Designing a minibinder against a DUF1203 domain-containing protein

The target was a DUF1203 domain-containing protein from Acidobacteriota.

Target sequence: MVPFFRVAGIPADLARQTRATLKSPQYGHPAHVETAAGYGPCRSCLATFAEGQEDRILFTYDPFAGVDPYPSPGPVFIHREDCPTWEAETFPPTLRSLPLTFEGYGDDRWIVARERVADGEVEAAIERLFAEPAVRYVHVRNTEAGCFIARVERVG

Starting binder sequence: GFDFEEVFDVAKDIFDDEEEARRFLRRVKGFPDFEELMEVLEENKDADEDELFDLIIHATFRGKNI

Predicted structure:
Amino acid sequence: MVPFFRVAGIPADLARQTRATLKSPQYGHPAHVETAAGYGPCRSCLATFAEGQEDRILFTYDPFAGVDPYPSPGPVFIHREDCPTWEAETFPPTLRSLPLTFEGYGDDRWIVARERVADGEVEAAIERLFAEPAVRYVHVRNTEAGCFIARVERVG
Amino acid sequence: GFDFEEVFDVAKDIFDDEEEARRFLRRVKGFPDFEELMEVLEENKDADEDELFDLIIHATFRGKNI
């Protein structure tokens, strides 16, 4: 199958800046460092944390930056230590077992369609959302907390 | 514990504007613990809206799965 989507975590330079300063890039206030409790995930590499074994940084990030001039920041985690940045035409494998909800958006921050992902069937959910012409991009969000995890773009 | 009107009164004092206080509280809706929200507000009356938001986010989501 030809890939029809690309998944990206938060921008690499933003993650690097946050690790270097330990300040929220959104407002410049101190970020919170903690030992990971639970799976996370990290919003840079889009992998789950090893509970009790890794440190992570909690800060605020606006997933609508560049789409809507009014800030709408929410909580994100990244590894305290340097880690790769995920940006690829495949879905991050470690996220498949998490409780995920996909939100499809138009040219702005208004939700056009929403789908709770069943049984790790992430590709089918993305395909259904992008079959709707009004959906321009998709957010991967935690089903329980609603927090932003990753952005999905249409390819082609 | 605290109720919405008590939290709202403190928020109005911080923002010095009723509509701005309501808008801020809607930004942080879904926080289950008004006692924790009130504690952040009371301890940080000189903080601006963005600092308060970051503090509330940290208090709410540290140690969680999100």

All structures and outcomes below are a structural model's predictions, plausible but never checked by experiment.

1. With F61→Y/R62→K, the binder was predicted to bind better. Y61, on binder helix 4, lay against target L58, P75 and C147 just as phenylalanine had, and K62, in the following loop, kept arginine's contact with target H32. These unchanged contacts did not explain the gain. Both replacements were carried forward.

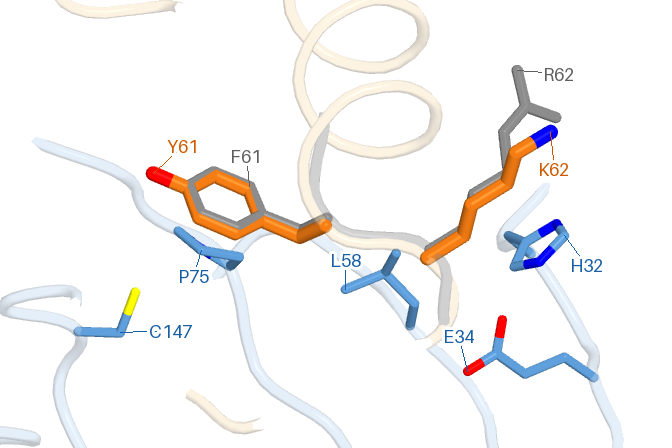
F61→Y/R62→K near target H32, L58, P75 and C147, with old side chains gray, new ones orange and target residues blue. Each close-up shows one of several predicted models, with close polar atoms joined by dashes; the text goes by what most predictions agree on, which may be fewer bonds.

2. Predicted affinity decreased sharply with L25→A/K62→R, and the pair was dropped. R62 still rested on target H32, and binder D54 even gained a hydrogen bond to target H29. Position 25, in helix 2, had no lasting target contact, so shrinking its leucine may have weakened the binder's own packing.

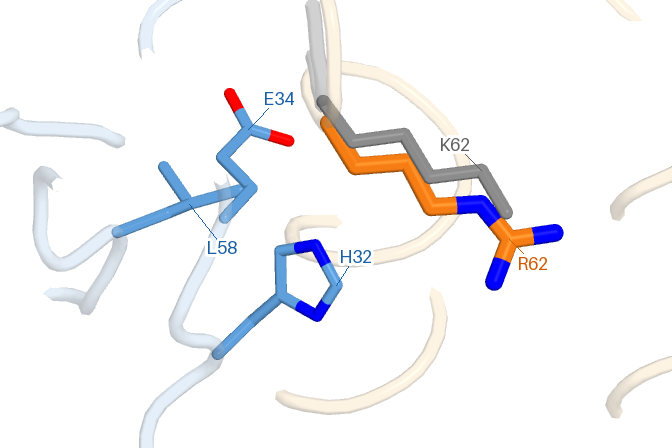
K62→R beside target H32, E34 and L58.

3. D54→E/H58→I, both in helix 4, increased predicted affinity. Aspartate had hydrogen-bonded only to target T60. Glutamate, one carbon longer, also bonded to target S24 and H29 and to the backbone of Y27 and H29, suggesting that its carboxylate now reached a pocket of hydrogen-bond donors. I58 traded histidine's contacts with target A31, H32 and L58 for one with F59. Either replacement could have contributed, and this became the best design so far.

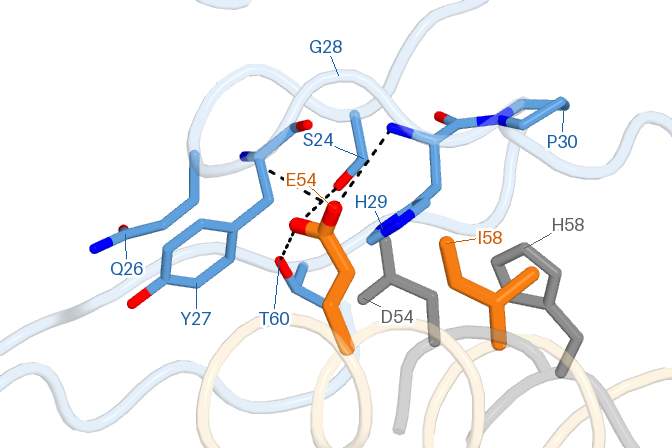
D54→E/H58→I with target S24, Y27, H29 and T60.

4. The D50→K/L55→I/Y61→F variant was predicted to bind far more weakly and was discarded. All three helix 4 positions kept their partners, and F61 added target C147. However, binder E51 left target Y27 and H29, and E54 lost its bond to the H29 side chain. Isoleucine branches close to the backbone and may have shifted the helix, though it was not tested alone.

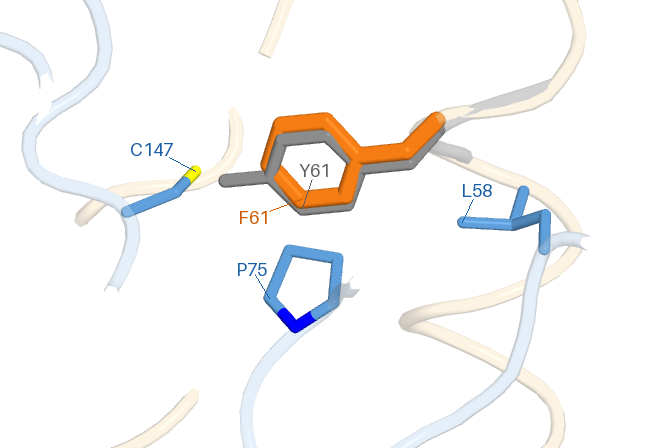
Y61→F against target L58, P75 and C147.

5. D50→K/K64→Y was predicted to bind worse, so it was not kept. K50 added target P71 to its Y27 contact, and Y64, in the C-terminal loop, preserved the backbone hydrogen bond to target R56. Binder I66, though, lost its packing with target R43 and V76 and its backbone bond to N142. The aromatic ring may have unsettled the tail.

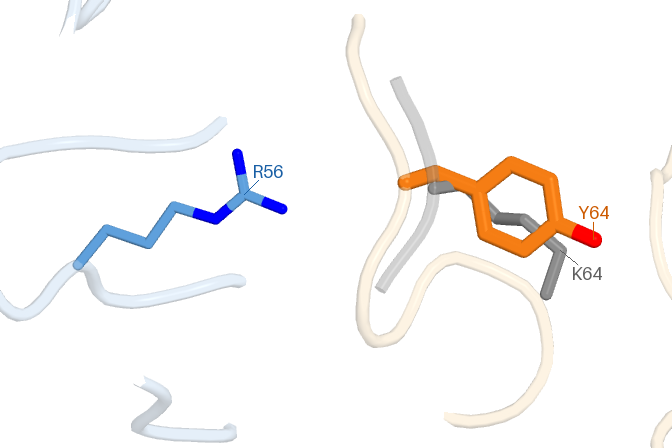
K64→Y next to target R56.

6. A large decrease in predicted affinity ruled out K12→L/D50→K/L55→I. Position 12, in helix 1, made no regular contact with the target, while K50 and I55 stayed on target Y27 and H29, respectively. As in trial 4, which shared those two replacements, binder E51 came away from both residues. This time E54 lost its bond to target S24.

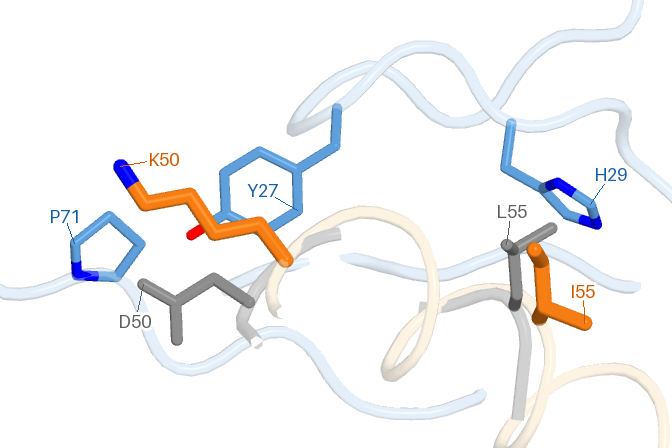
D50→K/L55→I near target Y27, H29 and P71.

7. E51→D/E54→L was predicted to bind much worse and was set aside. The model could not place the binder reliably, leaving no new contacts to read. Leucine cannot form the side-chain hydrogen bonds that E54 had made with target S24, H29 and T60, a likely cause, although shortening E51 may also have cost packing on target Y27 and H29.

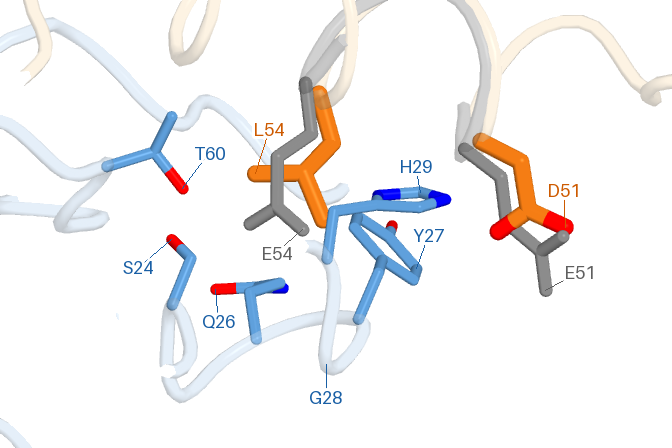
E54→L/E51→D laid onto the earlier design's pose, near target S24, Y27, H29 and T60.

8. With E54→D/K62→A, predicted affinity fell steeply, and neither replacement was retained. D54 still bonded to target T60 but lost S24, H29 and the loop backbone, while A62 continued to touch target H32. Since the charge at 54 was unchanged, the lost bonds suggested that reach mattered, though trimming the lysine may have added to the decrease.

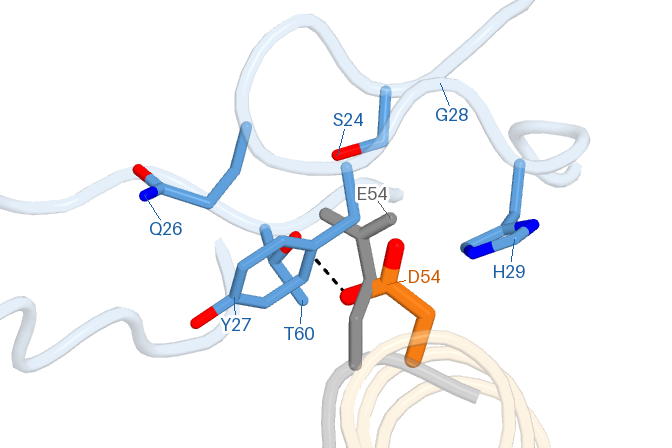
E54→D among target S24, Y27, H29 and T60.

9. The binder carrying E51→D/E54→Q/K62→A was predicted to bind far more weakly and went no further. Q54 bonded to target H29 and T60 but not to S24 or the loop backbone. Glutamine matches glutamate's length, but its neutral amide swaps an acceptor for a donor, probably a poorer fit to backbone NH groups. The shorter D51 also lost hold of target Y27 and H29, while A62 stayed on H32.

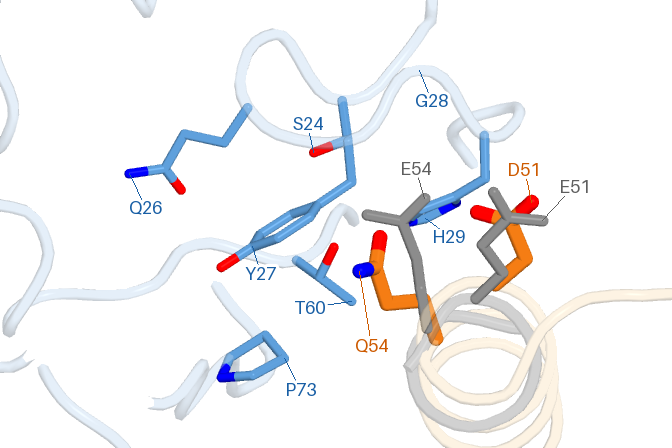
E54→Q/E51→D near target S24, Y27, H29, T60 and P73.

10. D50→V/E54→D also lowered predicted affinity greatly and was rejected. V50 lay against target Y27 and P71, a reasonable setting for a nonpolar group. D54 bonded to target H29 and T60 but again missed S24 and the loop backbone. With K62 intact this time, the result strengthened the case against the shorter acid.

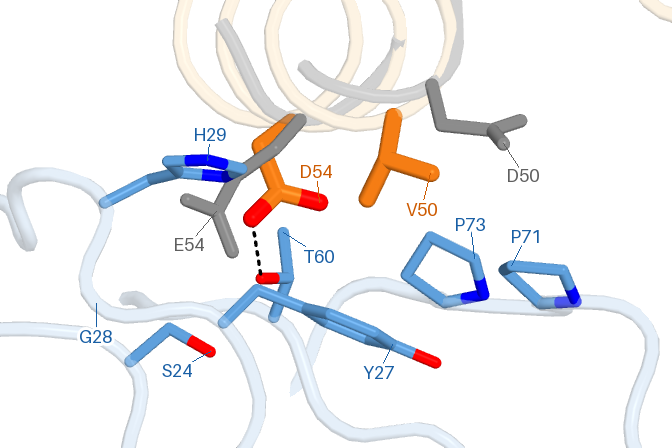
E54→D/D50→V with target S24, Y27, H29, T60 and P71.

11. R27→K/K62→T was predicted to bind much worse, leaving the best design so far unchanged. Binder R27, in helix 2, had only grazed target P71, and lysine found no stable partner. T62 remained on target H32, but binder E54 lost its bond to the H29 side chain and I66 slipped off target R43 and V76. A branched residue at 62 may have redirected the tail.

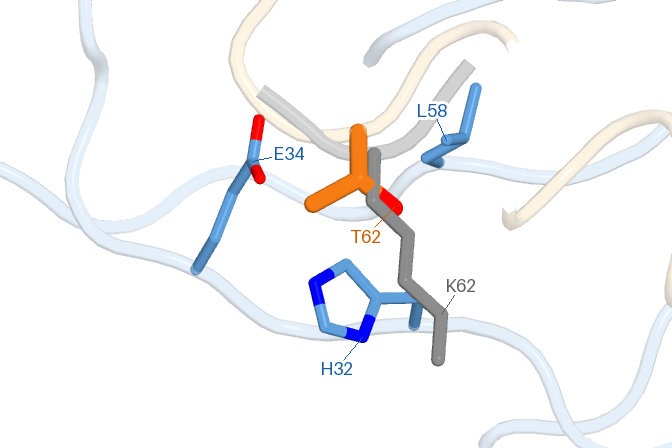
K62→T beside target H32, E34 and L58.

12. F4→E/F53→L/Y61→F was predicted to bind more tightly, and all three replacements were carried forward. L53, in helix 4, settled against target P73, which phenylalanine had only brushed. Binder R27 gained packing on target Y70 and a hydrogen bond to the P71 backbone, so the smaller leucine may have let this side sit closer. F61 kept target L58 and P75, and E4, in helix 1, had no consistent target contact. No single replacement could be credited.

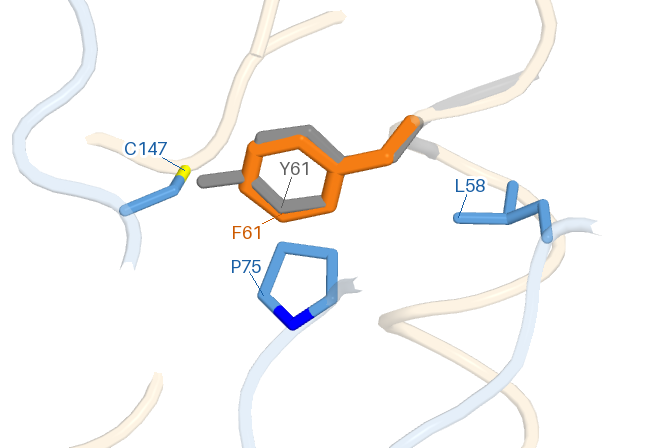
Y61→F with target L58, P75 and C147.

13. Predicted affinity was essentially unchanged by D50→K/T60→V, and the pair was not adopted. K50 touched target Y27 and P71 as aspartate had, and binder position 60, in helix 4, stayed out of the interface. Binder R27 lost target Y70 and I57 lost P73, apparently at little cost. Reversing the charge at 50 thus seemed tolerable here, unless V60 masked a penalty.

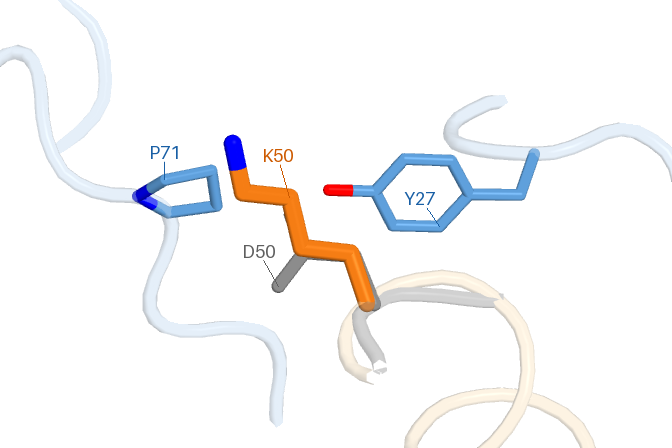
D50→K against target Y27 and P71.

14. L55→I/K64→Y was predicted to bind far worse and was discarded. Y64 made a backbone bond to target R56 and leaned on F77, both of which lysine had scarcely reached. I55 kept target H29, yet binder E51 lost target Y27, D50 lost P71 and R27 lost Y70. Added contact in the tail apparently did not offset loosening around the start of helix 4.

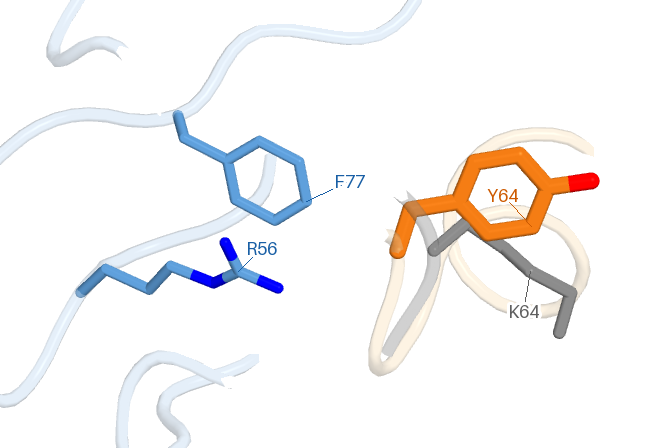
K64→Y near target R56 and F77.

15. Predicted affinity decreased heavily for D50→Y/E54→L/K62→L, which was dropped. No dependable binding arrangement emerged, as in trial 7, the earlier trial with L54. Placing a hydrocarbon where glutamate had bonded to target S24, H29, T60 and the Y27–H29 backbone was the likeliest cause, though the other replacements could have contributed.

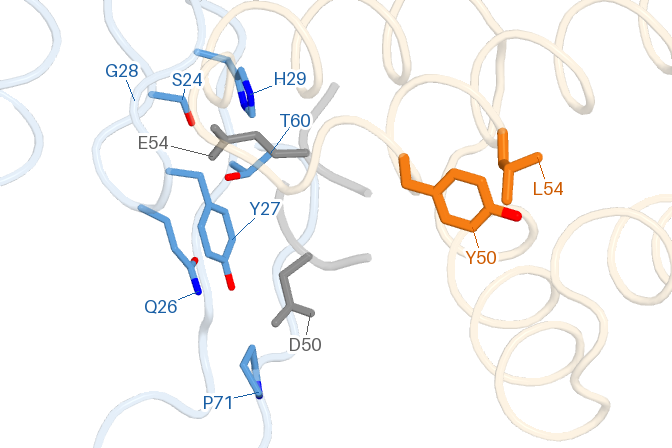
E54→L/D50→Y laid onto the earlier design's pose, near target S24, Y27, H29, T60 and P71.

16. G30→N/L55→I was predicted to bind much more weakly and was not kept. Position 30, in a binder loop, had no persistent target contact either way. I55 still touched target H29, but binder R27, D50 and E51 suffered the same losses as in trial 14. That recurring pattern pointed to the branched isoleucine, although losing a flexible glycine could also have strained the fold.

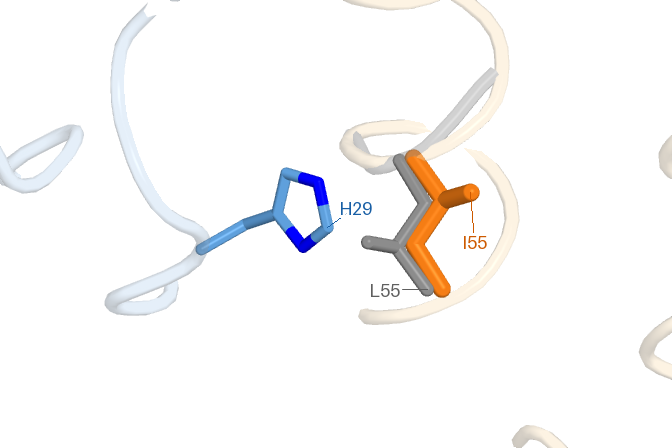
L55→I against target H29.

17. With K45→R/D50→K came a large drop in predicted affinity, and the pair was abandoned. R45, in a binder loop, did not engage the target, and K50 kept target Y27 and P71. Binder R27 lost target Y70, but that had also happened harmlessly in trial 13, so the contacts offered no explanation.

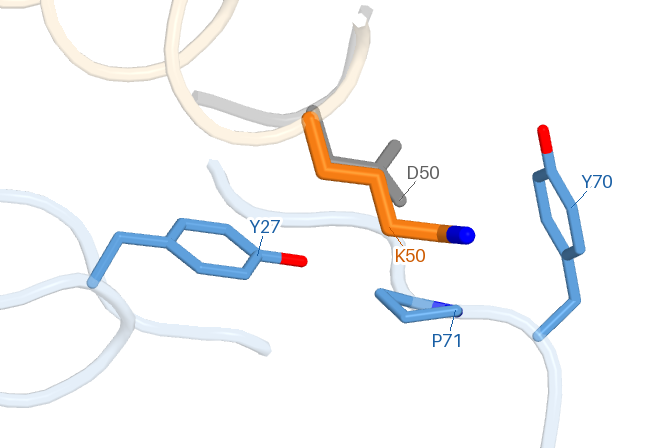
D50→K near target Y27, Y70 and P71.

18. I58→F/K62→F was predicted to bind far worse and was rejected, with no trustworthy placement of the binder. I58 had rested on target F59 and K62 on target H32. Two bulky rings about a helical turn apart may have crowded this surface, although that could not be confirmed.

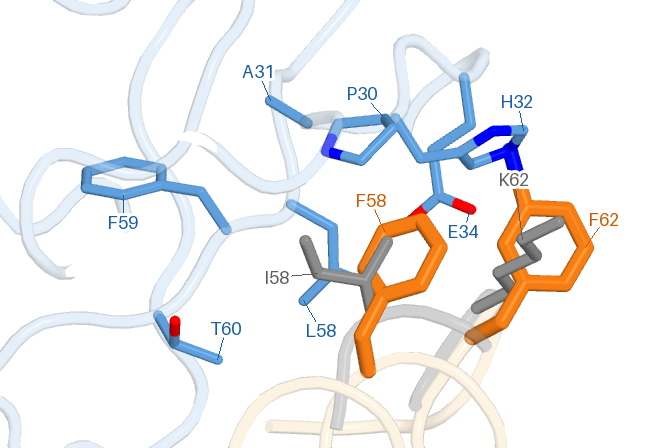
I58→F/K62→F with target H32, E34, L58 and F59.

19. E51→K/I57→T/I58→T decreased predicted affinity greatly and was not carried forward. K51 still lay on target Y27 and H29. T57 kept target T60 and P75 but lost P73 and G74, and T58 gave up target F59 for only glancing contacts. Binder L53 also left target P73. Smaller, more polar threonines probably covered this nonpolar patch poorly, though the charge reversal at 51 may have mattered too.

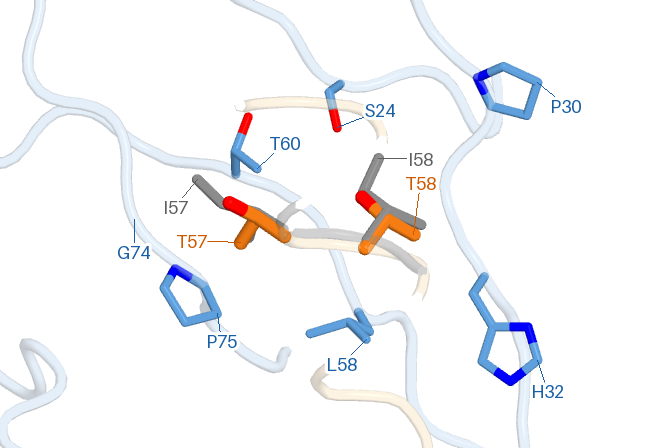
I57→T/I58→T near target H32, L58, T60, G74 and P75.

The best design overall came from trial 12 and was predicted to bind far more tightly than the start, with a confidently modelled interface. It carried F4→E/F53→L/D54→E/H58→I/R62→K, with position 61 back at phenylalanine.

Final binder sequence: GFDEEEVFDVAKDIFDDEEEARRFLRRVKGFPDFEELMEVLEENKDADEDELLELIIIATFKGKNI

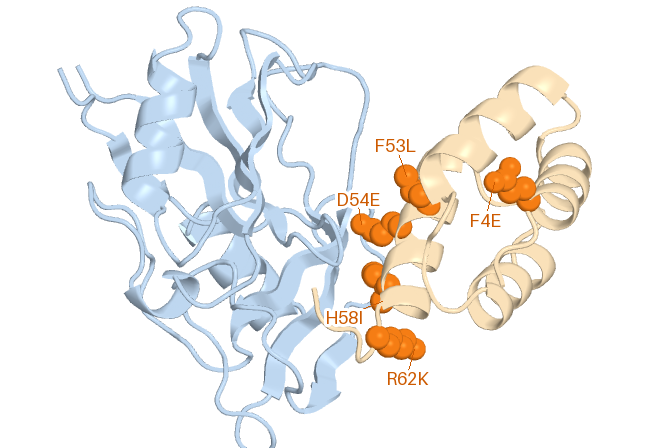
The final complex, with the target pale blue, the binder pale orange and side chains that differ from the start as orange spheres.

For this target, the predictions favored a helix anchored by glutamate at binder position 54, long enough to hydrogen-bond with target S24, H29, T60 and the Y27–H29 backbone. Around it they favored nonpolar side chains: L53 on target P73, L55 on H29, I57 on P73–P75, I58 on F59, and phenylalanine or tyrosine at 61 on L58 and P75. Binder E51 covered target Y27 and H29, R27 reached Y70 and P71, and K62 rested on H32. The tail added backbone hydrogen bonds, with binder I66 tucked against target R43, P75, V76, F77 and C147.

The predictions argued against aspartate, glutamine or leucine at 54, isoleucine at 55 and tyrosine at 64, and more tentatively against shortening 51, replacing K62, threonines at 57 and 58, or phenylalanine at 58. Every trial combined replacements, so these preferences were inferences, firmest where the same loss recurred alongside different partners.